# Reading the interface of a minibinder for a Shewanella protein

The target is a chalcone isomerase domain-containing protein from Shewanella. Its site combines a hydrophobic patch, built from strand and loop residues, with charged side chains nearby.

Target sequence: MTNLTIQPFFFSAYKPISGLGKLIKLGFSAVLIFASQLGQVYGDQLNTNYQTSTDEAASNIISVAKVDTQSLVKVGEADMDVMWFDVYLAKLYTTDGQYQQNRYPVMLDIEYHRDISAQDLIEATIDQWQAMGLSASEIDNIKTHLSSAWPDVAKGDRLSFVIHNHQLAEFLVNDKPFYQVSDLVFSQAFIDIWLSERTSRPKLRKQLIGEVR

Starting minibinder, 73 residues: QLSPALDQILFLLALEIQKELDELAAANGGNSSLEAKKAIVDRVFNARLAQMTDPKDRETIRKQQEKFKAQVQ

The two are predicted to dock like this:
């Protein structure tokens, strides 16, 4: 173990990962937001080739495989609150308005009712994956997508995530394509934050999948 | 009506308090005393107040602290 990475030491030490806290972090972690040292670091180096070398053949394949998100049918919706703060309204969409695990296409649409930074959304996502029992190595394998997945959101903004099929998923901001993902492990782990039986919000899940009106 | 900056502070405090209330409930099988809940609110608010210097802002946050404690009953 080479103790050469002083820079992660600064920020890692400020996360509330005193052994006890990480065991029972079930909600969205406000403490990580307090640590709020901004990540502009994430995708700068990893995405350089991706965005410049447009492989038009791959782009055409991805374009042909996409569902028209306006053709999808709502399954359910749910408000997400933290204490007395209204955070967002979530809606779930499928081809026929019925939810089945691992059936695609499926779209989660979130209308935010507060301003939330992109970094805070990243940290909340990682916290939810940890709470669902993903290992550090599983998270490390998929978290690289998060730095490109969304911008800062303002009150009234919508962030949508659609899994078109086994090969392609997509983030949209206010109905405009923002980032494509070809990693089904990421895509399923992400949407499972809301849709897995291991979700930290089982009542919200039931409303989204149409089990509770 | 709170300023946007103070409203954001309160939202972040609410996130932290909710996390600790959930941890408390899990540790006690859902039976959490009112004293323990209020202690969480006070500890989280007091840690933030220790970092604030504007007397008017501090007074506003302390008033909100009492509202939060009333709401966890």
């Amino acid at each position: 173990m080479t103790n050469l990475t002083i820079q992660p030491f600064f920020f890692s030490a400020y996360k509330p990962i005193s052994g006890l806290g990480k065991l029972i972090k079930l909600g969205f972690s406000a403490v990580l937001i307090f640590a709020s040292q901004l990540g502009q670091v994430y995708g700068d180096q990893l995405n350089t080739n991706y965005q410049t070398s447009t492989d038009e053949a791959a782009s055409n394949i991805i374009s042909v495989a996409k569902v028209d998100t306006q053709s999808l049918v709502k399954v359910g919706e749910a408000d997400m609150d933290v204490m007395w703060f209204d955070v967002y309204l979530a809606k779930l969409y499928t081809t026929d308005g019925q939810y089945q695990q691992n059936r695609y296409p499926v779209m989660l649409d979130i209308e935010y009712h507060r301003d939330i930074s992109a970094q805070d959304l990243i940290e909340a996502t990682i916290d939810q994956w940890q709470a669902m029992g993903l290992s550090a190595s599983e998270i490390d394998n998929i978290k690289t997508h998060l730095s490109s997945a969304w911008p800062d959101v303002a009150k009234g903004d919508r962030l949508s995530f659609v899994i078109h099929n086994h090969q392609l998923a997509e983030f949209l901001v206010n109905d405009k394509p923002f980032y494509q993902v070809s990693d089904l492990v990421f895509s399923q782990a992400f949407i499972d934050i809301w849709l897995s039986e291991r979700t930290s919000r089982p009542k919200l899940r039931k409303q989204l999948i149409g089990e509770v009106r | 009506q709170l300023s946007p900056a103070l409203d954001q502070i309160l939202f972040l405090l609410a996130l932290e308090i909710q996390k600790e209330l959930d941890e408390l409930a899990a540790a006690n099988g859902g039976n959490s005393s009112l004293e323990a809940k209020k202690a969480i609110v006070d500890r989280v608010f007091n840690a933030r107040l220790a970092q604030m210097t504007d007397p008017k802002d501090r007074e506003t946050i302390r008033k909100q602290q009492e509202k939060f404690k009333a709401q966890v009953q």

At the start, the binder's helix 1 lies against target Val82, Met83, Phe85, Val87 and Arg114, while helix 3 meets target Met83, Trp84 and Phe85. All structures and binding effects here are computed rather than measured.

Each mutant is made from, and compared with, the best design so far, called the reference. Edits always refer to the binder.

## Mutant 1

Problem: Do L10S and E16R render the binder less effective at binding the target?

Solution: No, the prediction is more effective binding, and this becomes the reference. In helix 1, position 10 only grazes target Phe85 before and after, and position 16 has no steady partner. The pose shifts, and binder Gln8 gains a hydrogen bond to the backbone of target Asp115. That may explain the gain, though neither edit can be credited alone.

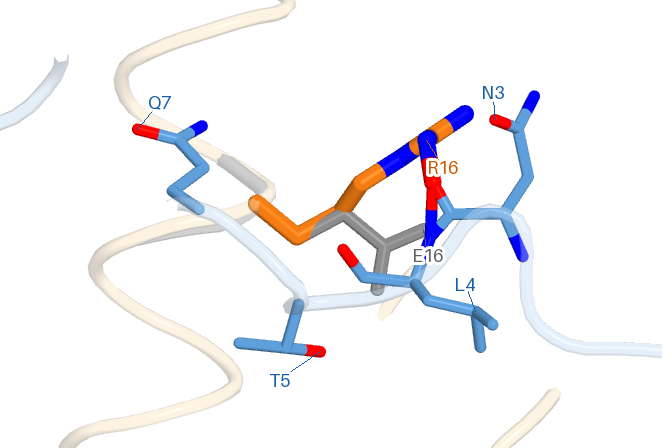
E16R near target Asn3, Leu4, Thr5 and Gln7, with the old side chain gray, the new one orange and target residues blue. Only one of the repeated predictions is pictured each time, with dashes for its possible hydrogen bonds; only those that persist from model to model count as bonds in the text.

## Mutant 2

Problem: Explain briefly how L12N and D22Q change binding.

Solution: They erode predicted binding. Both helix 1 positions go from no stable contact to light touches, Asn12 on target Thr5 and Ile6, and Gln22 on target Ser200. The likelier cost lies elsewhere: binder Gln8 loses its bond to target Asp115, and binder Ile17 stops packing against target Met83.

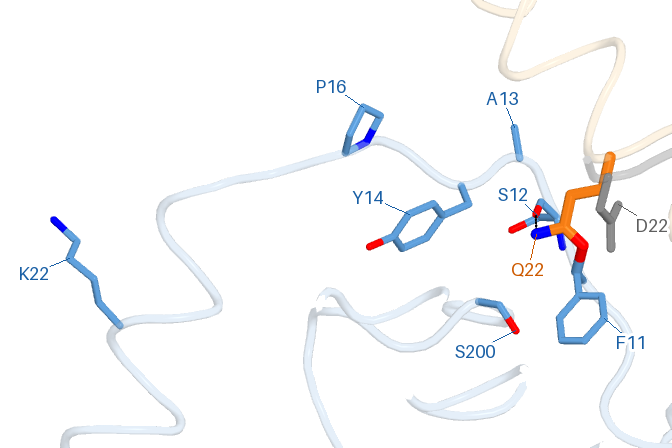
D22Q near target Ser12, Tyr14 and Ser200.

## Mutant 3

Problem: What verdict would you give F11P with R16K?

Solution: Very unfavourable; predicted binding falls steeply. Binder Phe11 had nestled against target Phe85, Val87, Arg114 and Ile116, whereas Arg16 had no regular partner. The mutant cannot be placed reliably. Proline removes the aromatic ring and tends to break helices, making it the likelier cause.

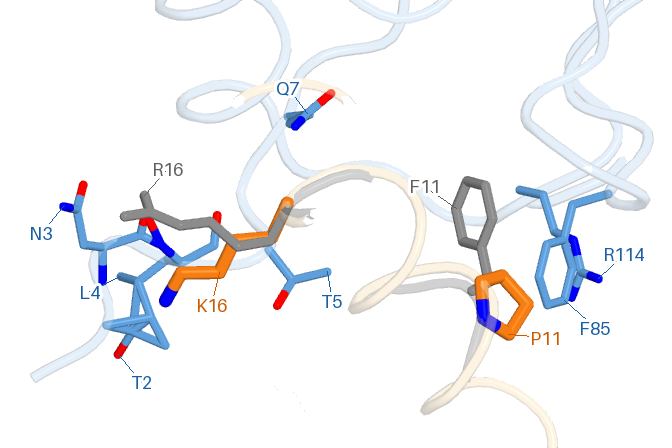
F11P and R16K laid onto the earlier pose, near target Thr5, Phe85 and Arg114.

## Mutant 4

Problem: Do D22Q and K67Y make the binder less effective?

Solution: No; it is predicted to be about equally effective, so the reference stays. Position 22 still lacks a steady contact. In helix 3, tyrosine rests on target Trp84 as lysine did, suggesting that either a ring or a long aliphatic stem serves there.

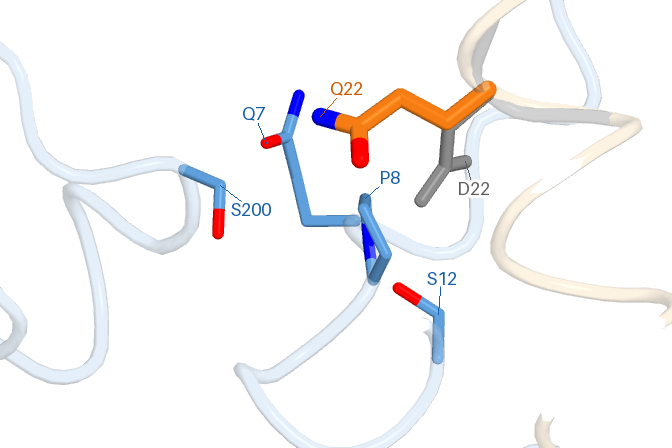
D22Q near target Gln7, Pro8, Ser12 and Ser200.

## Mutant 5

Problem: Explain how S10L and G29S change binding.

Solution: They leave predicted binding about as is, and neither is kept. Leucine sits more fully against target Phe85 than serine did, while binder loop position 29 stays out of the interface. The added hydrophobic contact brings no evident gain in this pairing.

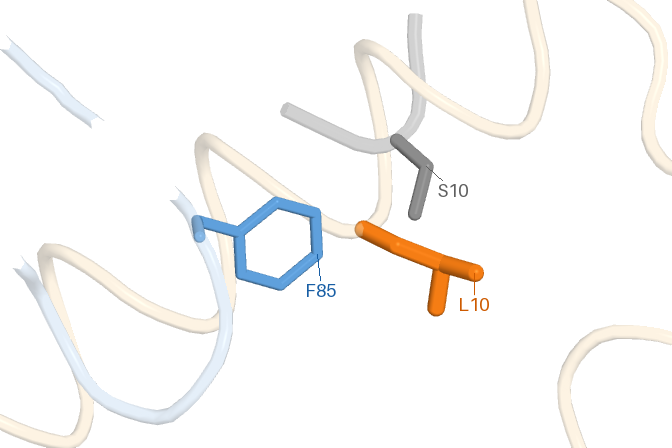
S10L beside target Phe85.

## Mutant 6

Problem: What verdict would you give L15M?

Solution: Neutral; modelled binding is essentially flat, and the reference stands. Leucine and methionine both reach from helix 1 to target Val82, presumably offering similar hydrophobic surfaces.

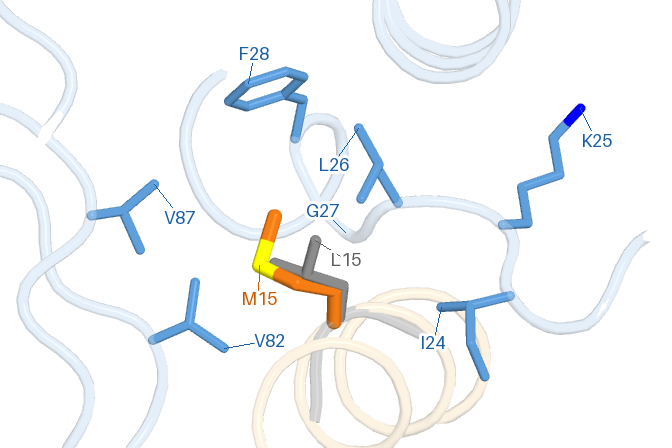
L15M near target Phe28, Val82 and Val87.

## Mutant 7

Problem: Do F68A and A70R render the binder less effective?

Solution: No; expected binding is about equal, and neither helix 3 edit is kept. Position 68 retains target Trp84 but loses Met83, while position 70 remains unengaged. Binder Ala14 and Gln71 pick up target Met83, which may compensate, although Gln71 leaves target Trp84 and binder Gln8 loses its bond to target Asp115.

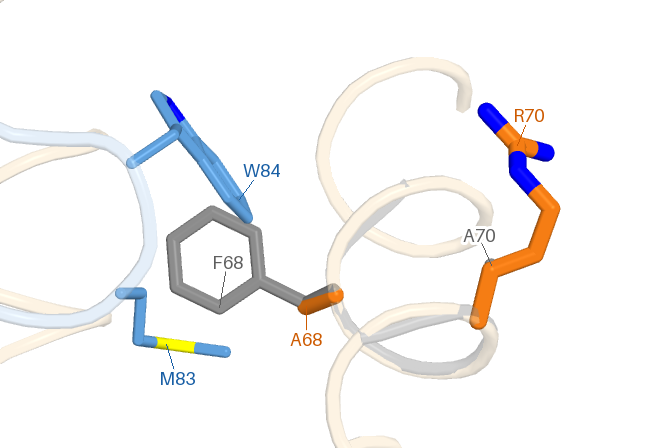
F68A and A70R with target Met83 and Trp84.

## Mutant 8

Problem: Explain how Q8K changes binding.

Solution: It erodes predicted binding. Glutamine's amide hydrogen-bonded to the backbone of target Asp115, whereas lysine finds no lasting partner. Losing that bond is the probable cost.

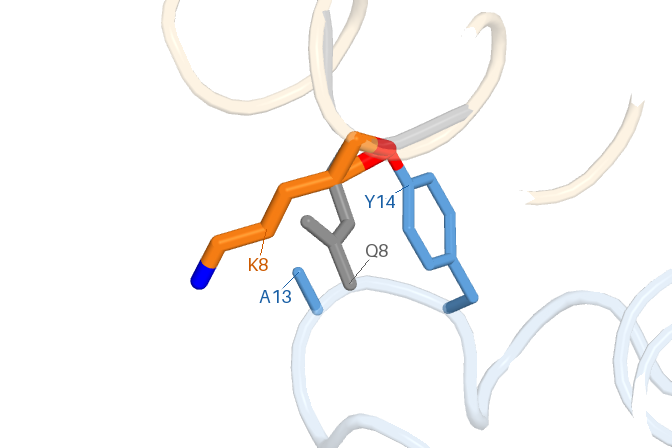
Q8K near target Ala13 and Tyr14.

## Mutant 9

Problem: What is your verdict on A14S with F68Y?

Solution: Unfavourable; computed binding goes down. Position 14 in helix 1 still meets target Phe85, and position 68 still meets target Met83 and Trp84, so the contacts do not explain the drop. Each edit adds a hydroxyl, which may be costly to bury against this hydrophobic patch.

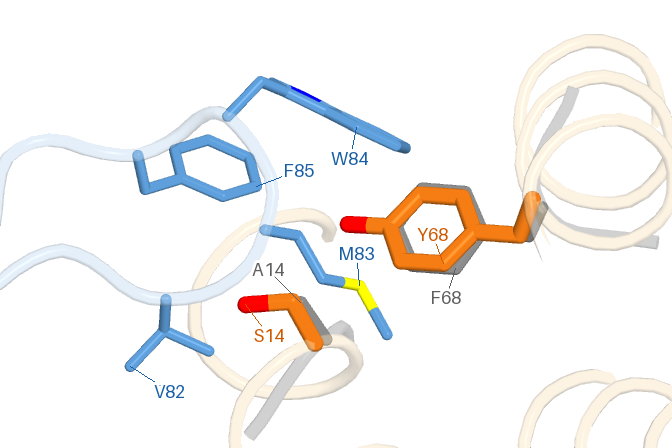
A14S and F68Y with target Met83, Trp84 and Phe85.

## Mutant 10

Problem: Do S10V and E23Q make the binder less effective?

Solution: No, it is modelled as more effective and becomes the reference. Valine packs against target Phe85, which serine only brushed. E23Q removes a negative charge from helix 1, with no steady contact before or after. Packing may help, but leucine also packed here in mutant 5 without a gain, so the credit remains unassigned.

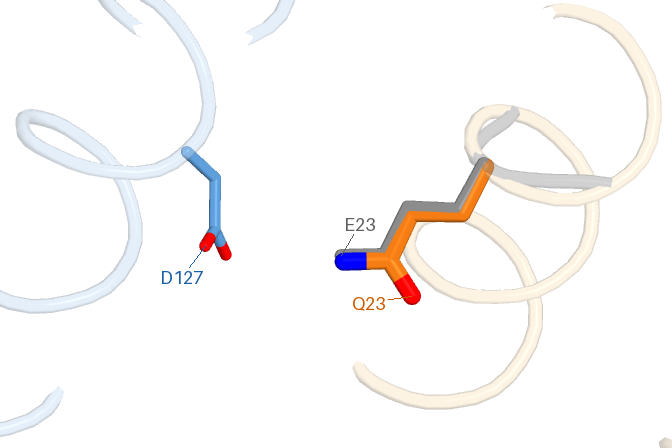
E23Q near target Asp127.

## Mutant 11

Problem: Explain how Q71Y changes binding.

Solution: It boosts predicted binding and is carried into the reference. Glutamine at this helix 3 position lay against target Trp84, while tyrosine covers target Met83 as well. Its broad ring probably suits these large nonpolar side chains better than an amide does.

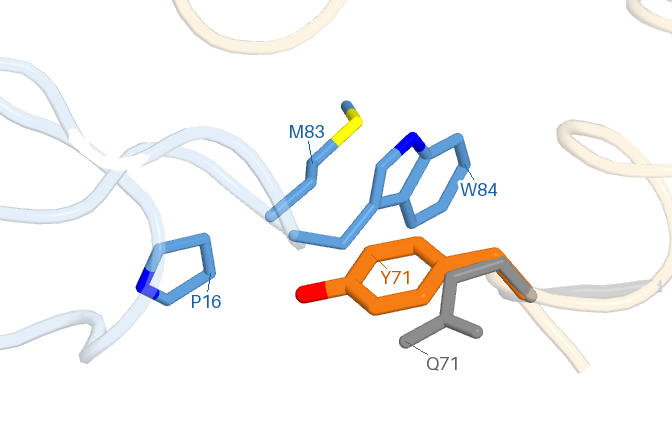
Q71Y with target Pro16, Met83 and Trp84.

## Mutant 12

Problem: What verdict would you give Q8I?

Solution: Strongly unfavourable; predicted binding drops sharply. In this reference, binder Gln8 hydrogen-bonds to target Arg114 and the Asp115 backbone. Isoleucine's side chain cannot form such bonds and gains no stable packing in exchange, which likely explains the loss.

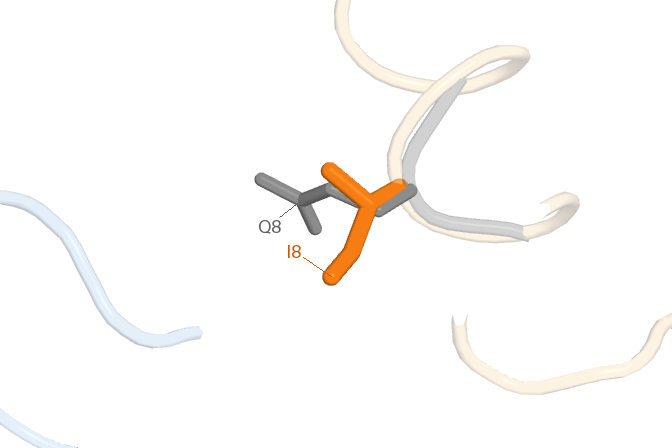
Q8I, with no target residue close enough to be drawn.

## Mutant 13

Problem: Do D7N and F11L render the binder less effective?

Solution: Yes, far less effective in the prediction, with no dependable placement on the target. Asparagine lacks the charge behind binder Asp7's salt bridge to target Arg114. Leucine lacks the ring that lay against target Phe85, Val87, Arg114 and Ile116. Either helix 1 edit, or both, could be responsible.

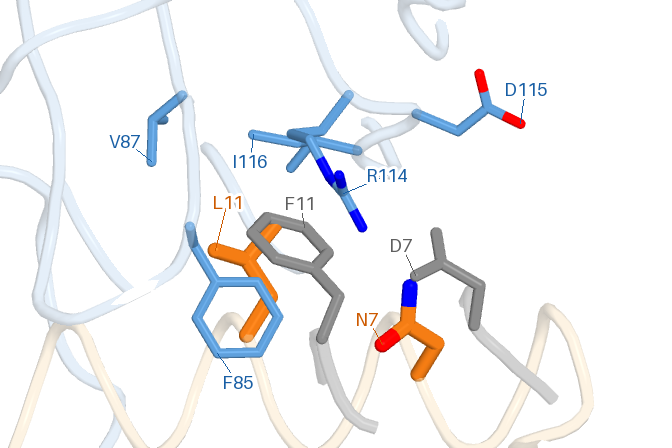
D7N and F11L with target Phe85, Val87, Arg114 and Ile116.

## Mutant 14

Problem: Explain briefly how L15I and I17R change binding.

Solution: They severely erode expected binding. These helix 1 positions still meet target Val82 and Met83 respectively, but the binder adopts a different pose. A charge beside methionine, or a β-branched side chain at position 15, may fit the earlier arrangement poorly.

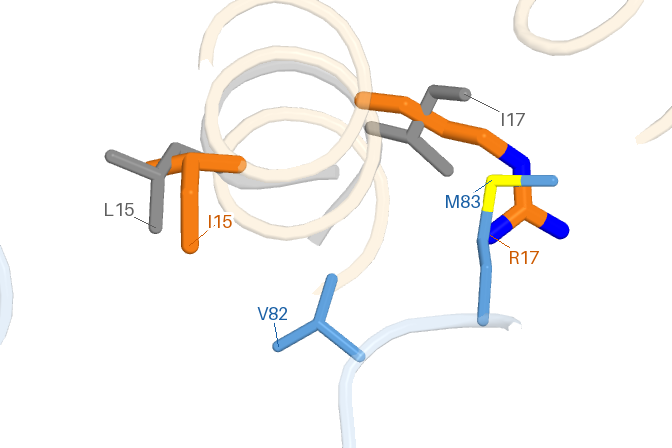
L15I and I17R with target Val82 and Met83.

## Mutant 15

Problem: What is your verdict on F11I?

Solution: Very unfavourable; modelled binding goes far down. Isoleucine keeps target Phe85 and Arg114 but loses Val87 and Ile116. Binder Gln8 also loses its bond to target Arg114, although binder Phe68 gains target Phe85. This single edit suggests that position 11 needs phenylalanine's reach and flat shape as well as its hydrophobicity.

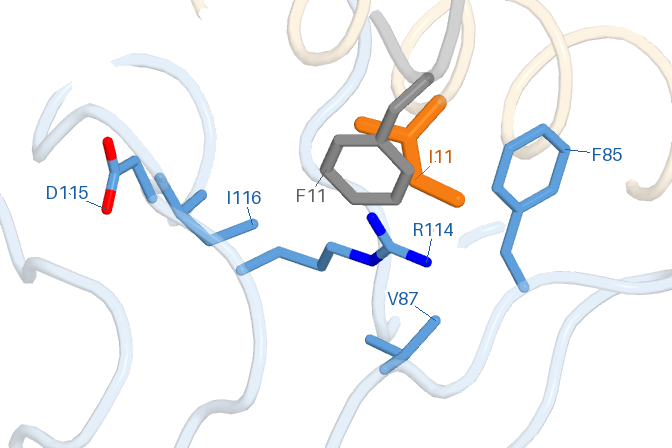
F11I with target Phe85, Val87, Arg114 and Ile116.

## Mutant 16

Problem: Do Q8I and Q18S make the binder less effective?

Solution: Yes, it is predicted to be much less effective. Position 8 loses its hydrogen bonds to target Arg114 and Asp115. Further along helix 1, Gln18 leaned on target Val82, whereas the shorter serine only skims Val82 and Met83. Q8I alone causes a large drop, so the effect of Q18S is unclear.

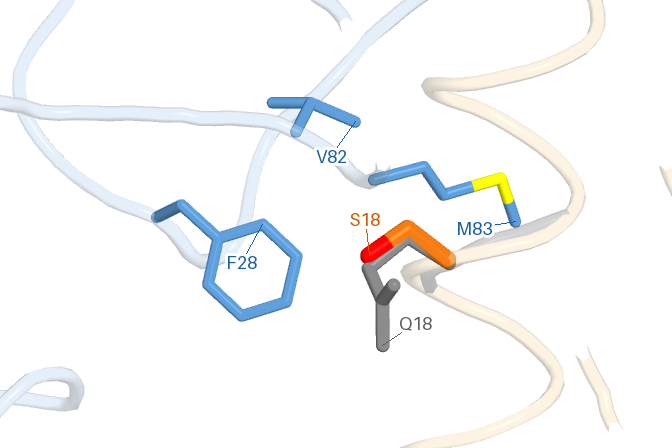
Q18S near target Phe28, Val82 and Met83.

## Mutant 17

Problem: Explain how Q18F and D22V change binding.

Solution: They erode computed binding. Phenylalanine keeps target Val82 and adds target Leu32, while valine gives up aspartate's faint contact with target Ser12. These contacts offer little explanation, though valine's modest helix-forming tendency might contribute.

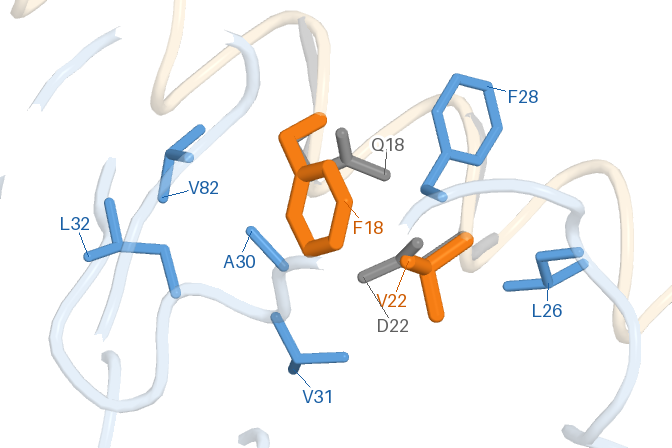
Q18F and D22V with target Phe28, Leu32 and Val82.

## Mutant 18

Problem: What verdict would you give K67R with F68A?

Solution: Unfavourable; predicted binding goes down. Both positions retain target Trp84, but position 68 loses target Met83 and the binder sits differently. F68A was tolerated in mutant 7, so the loss may reflect K67R, the pairing or the changed reference.

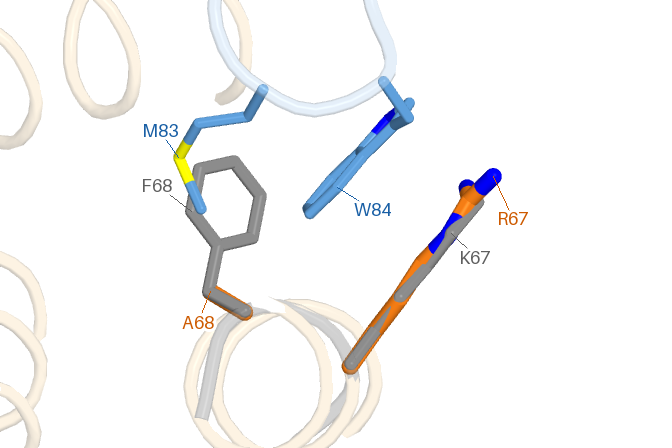
K67R and F68A with target Met83 and Trp84.

## What this target wants

The best design is mutant 11, which differs from the start by L10V, E16R, E23Q and Q71Y. It is predicted to bind far better than the start, with a confidently modelled interface.

Final sequence: QLSPALDQIVFLLALRIQKELDQLAAANGGNSSLEAKKAIVDRVFNARLAQMTDPKDRETIRKQQEKFKAYVQ

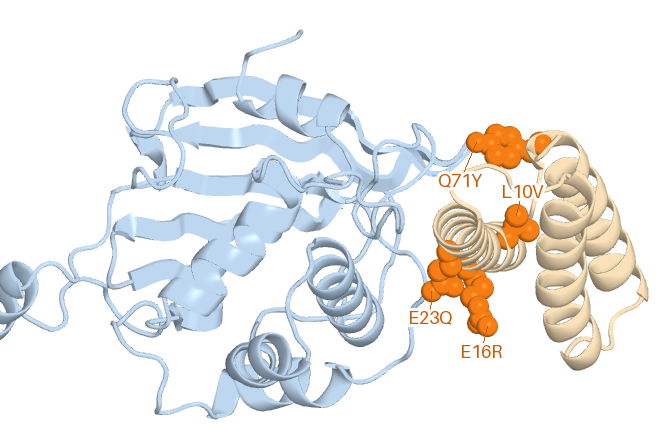
The final complex, with the target pale blue, the binder pale orange and side chains that differ from the start as orange spheres.

The predictions favour a binder anchored by Phe11 and Gln8 in helix 1. The aromatic ring spans target Phe85, Val87, Arg114 and Ile116, while the amide hydrogen-bonds to target Arg114 and the Asp115 backbone. Salt bridges join binder Asp7 to target Arg114 and binder Lys19 to target Glu123 and Asp127, though no mutant isolates their value.

Along the hydrophobic patch, the favoured design sets small nonpolar Val10 and Ala14 against target Phe85, Leu15 and Gln18 against target Val82, and Ile17 against target Met83. Methionine serves about equally at position 15. In helix 3, the predictions favour aromatic Tyr71, which joins binder Phe68 over target Met83 and Trp84.

The clearest things to avoid, by these predictions, are losing the ring at binder position 11 and the amide at position 8. Paired edits also suggest caution with hydroxyls at positions 14 and 68, branching at 15 and a charge at 17.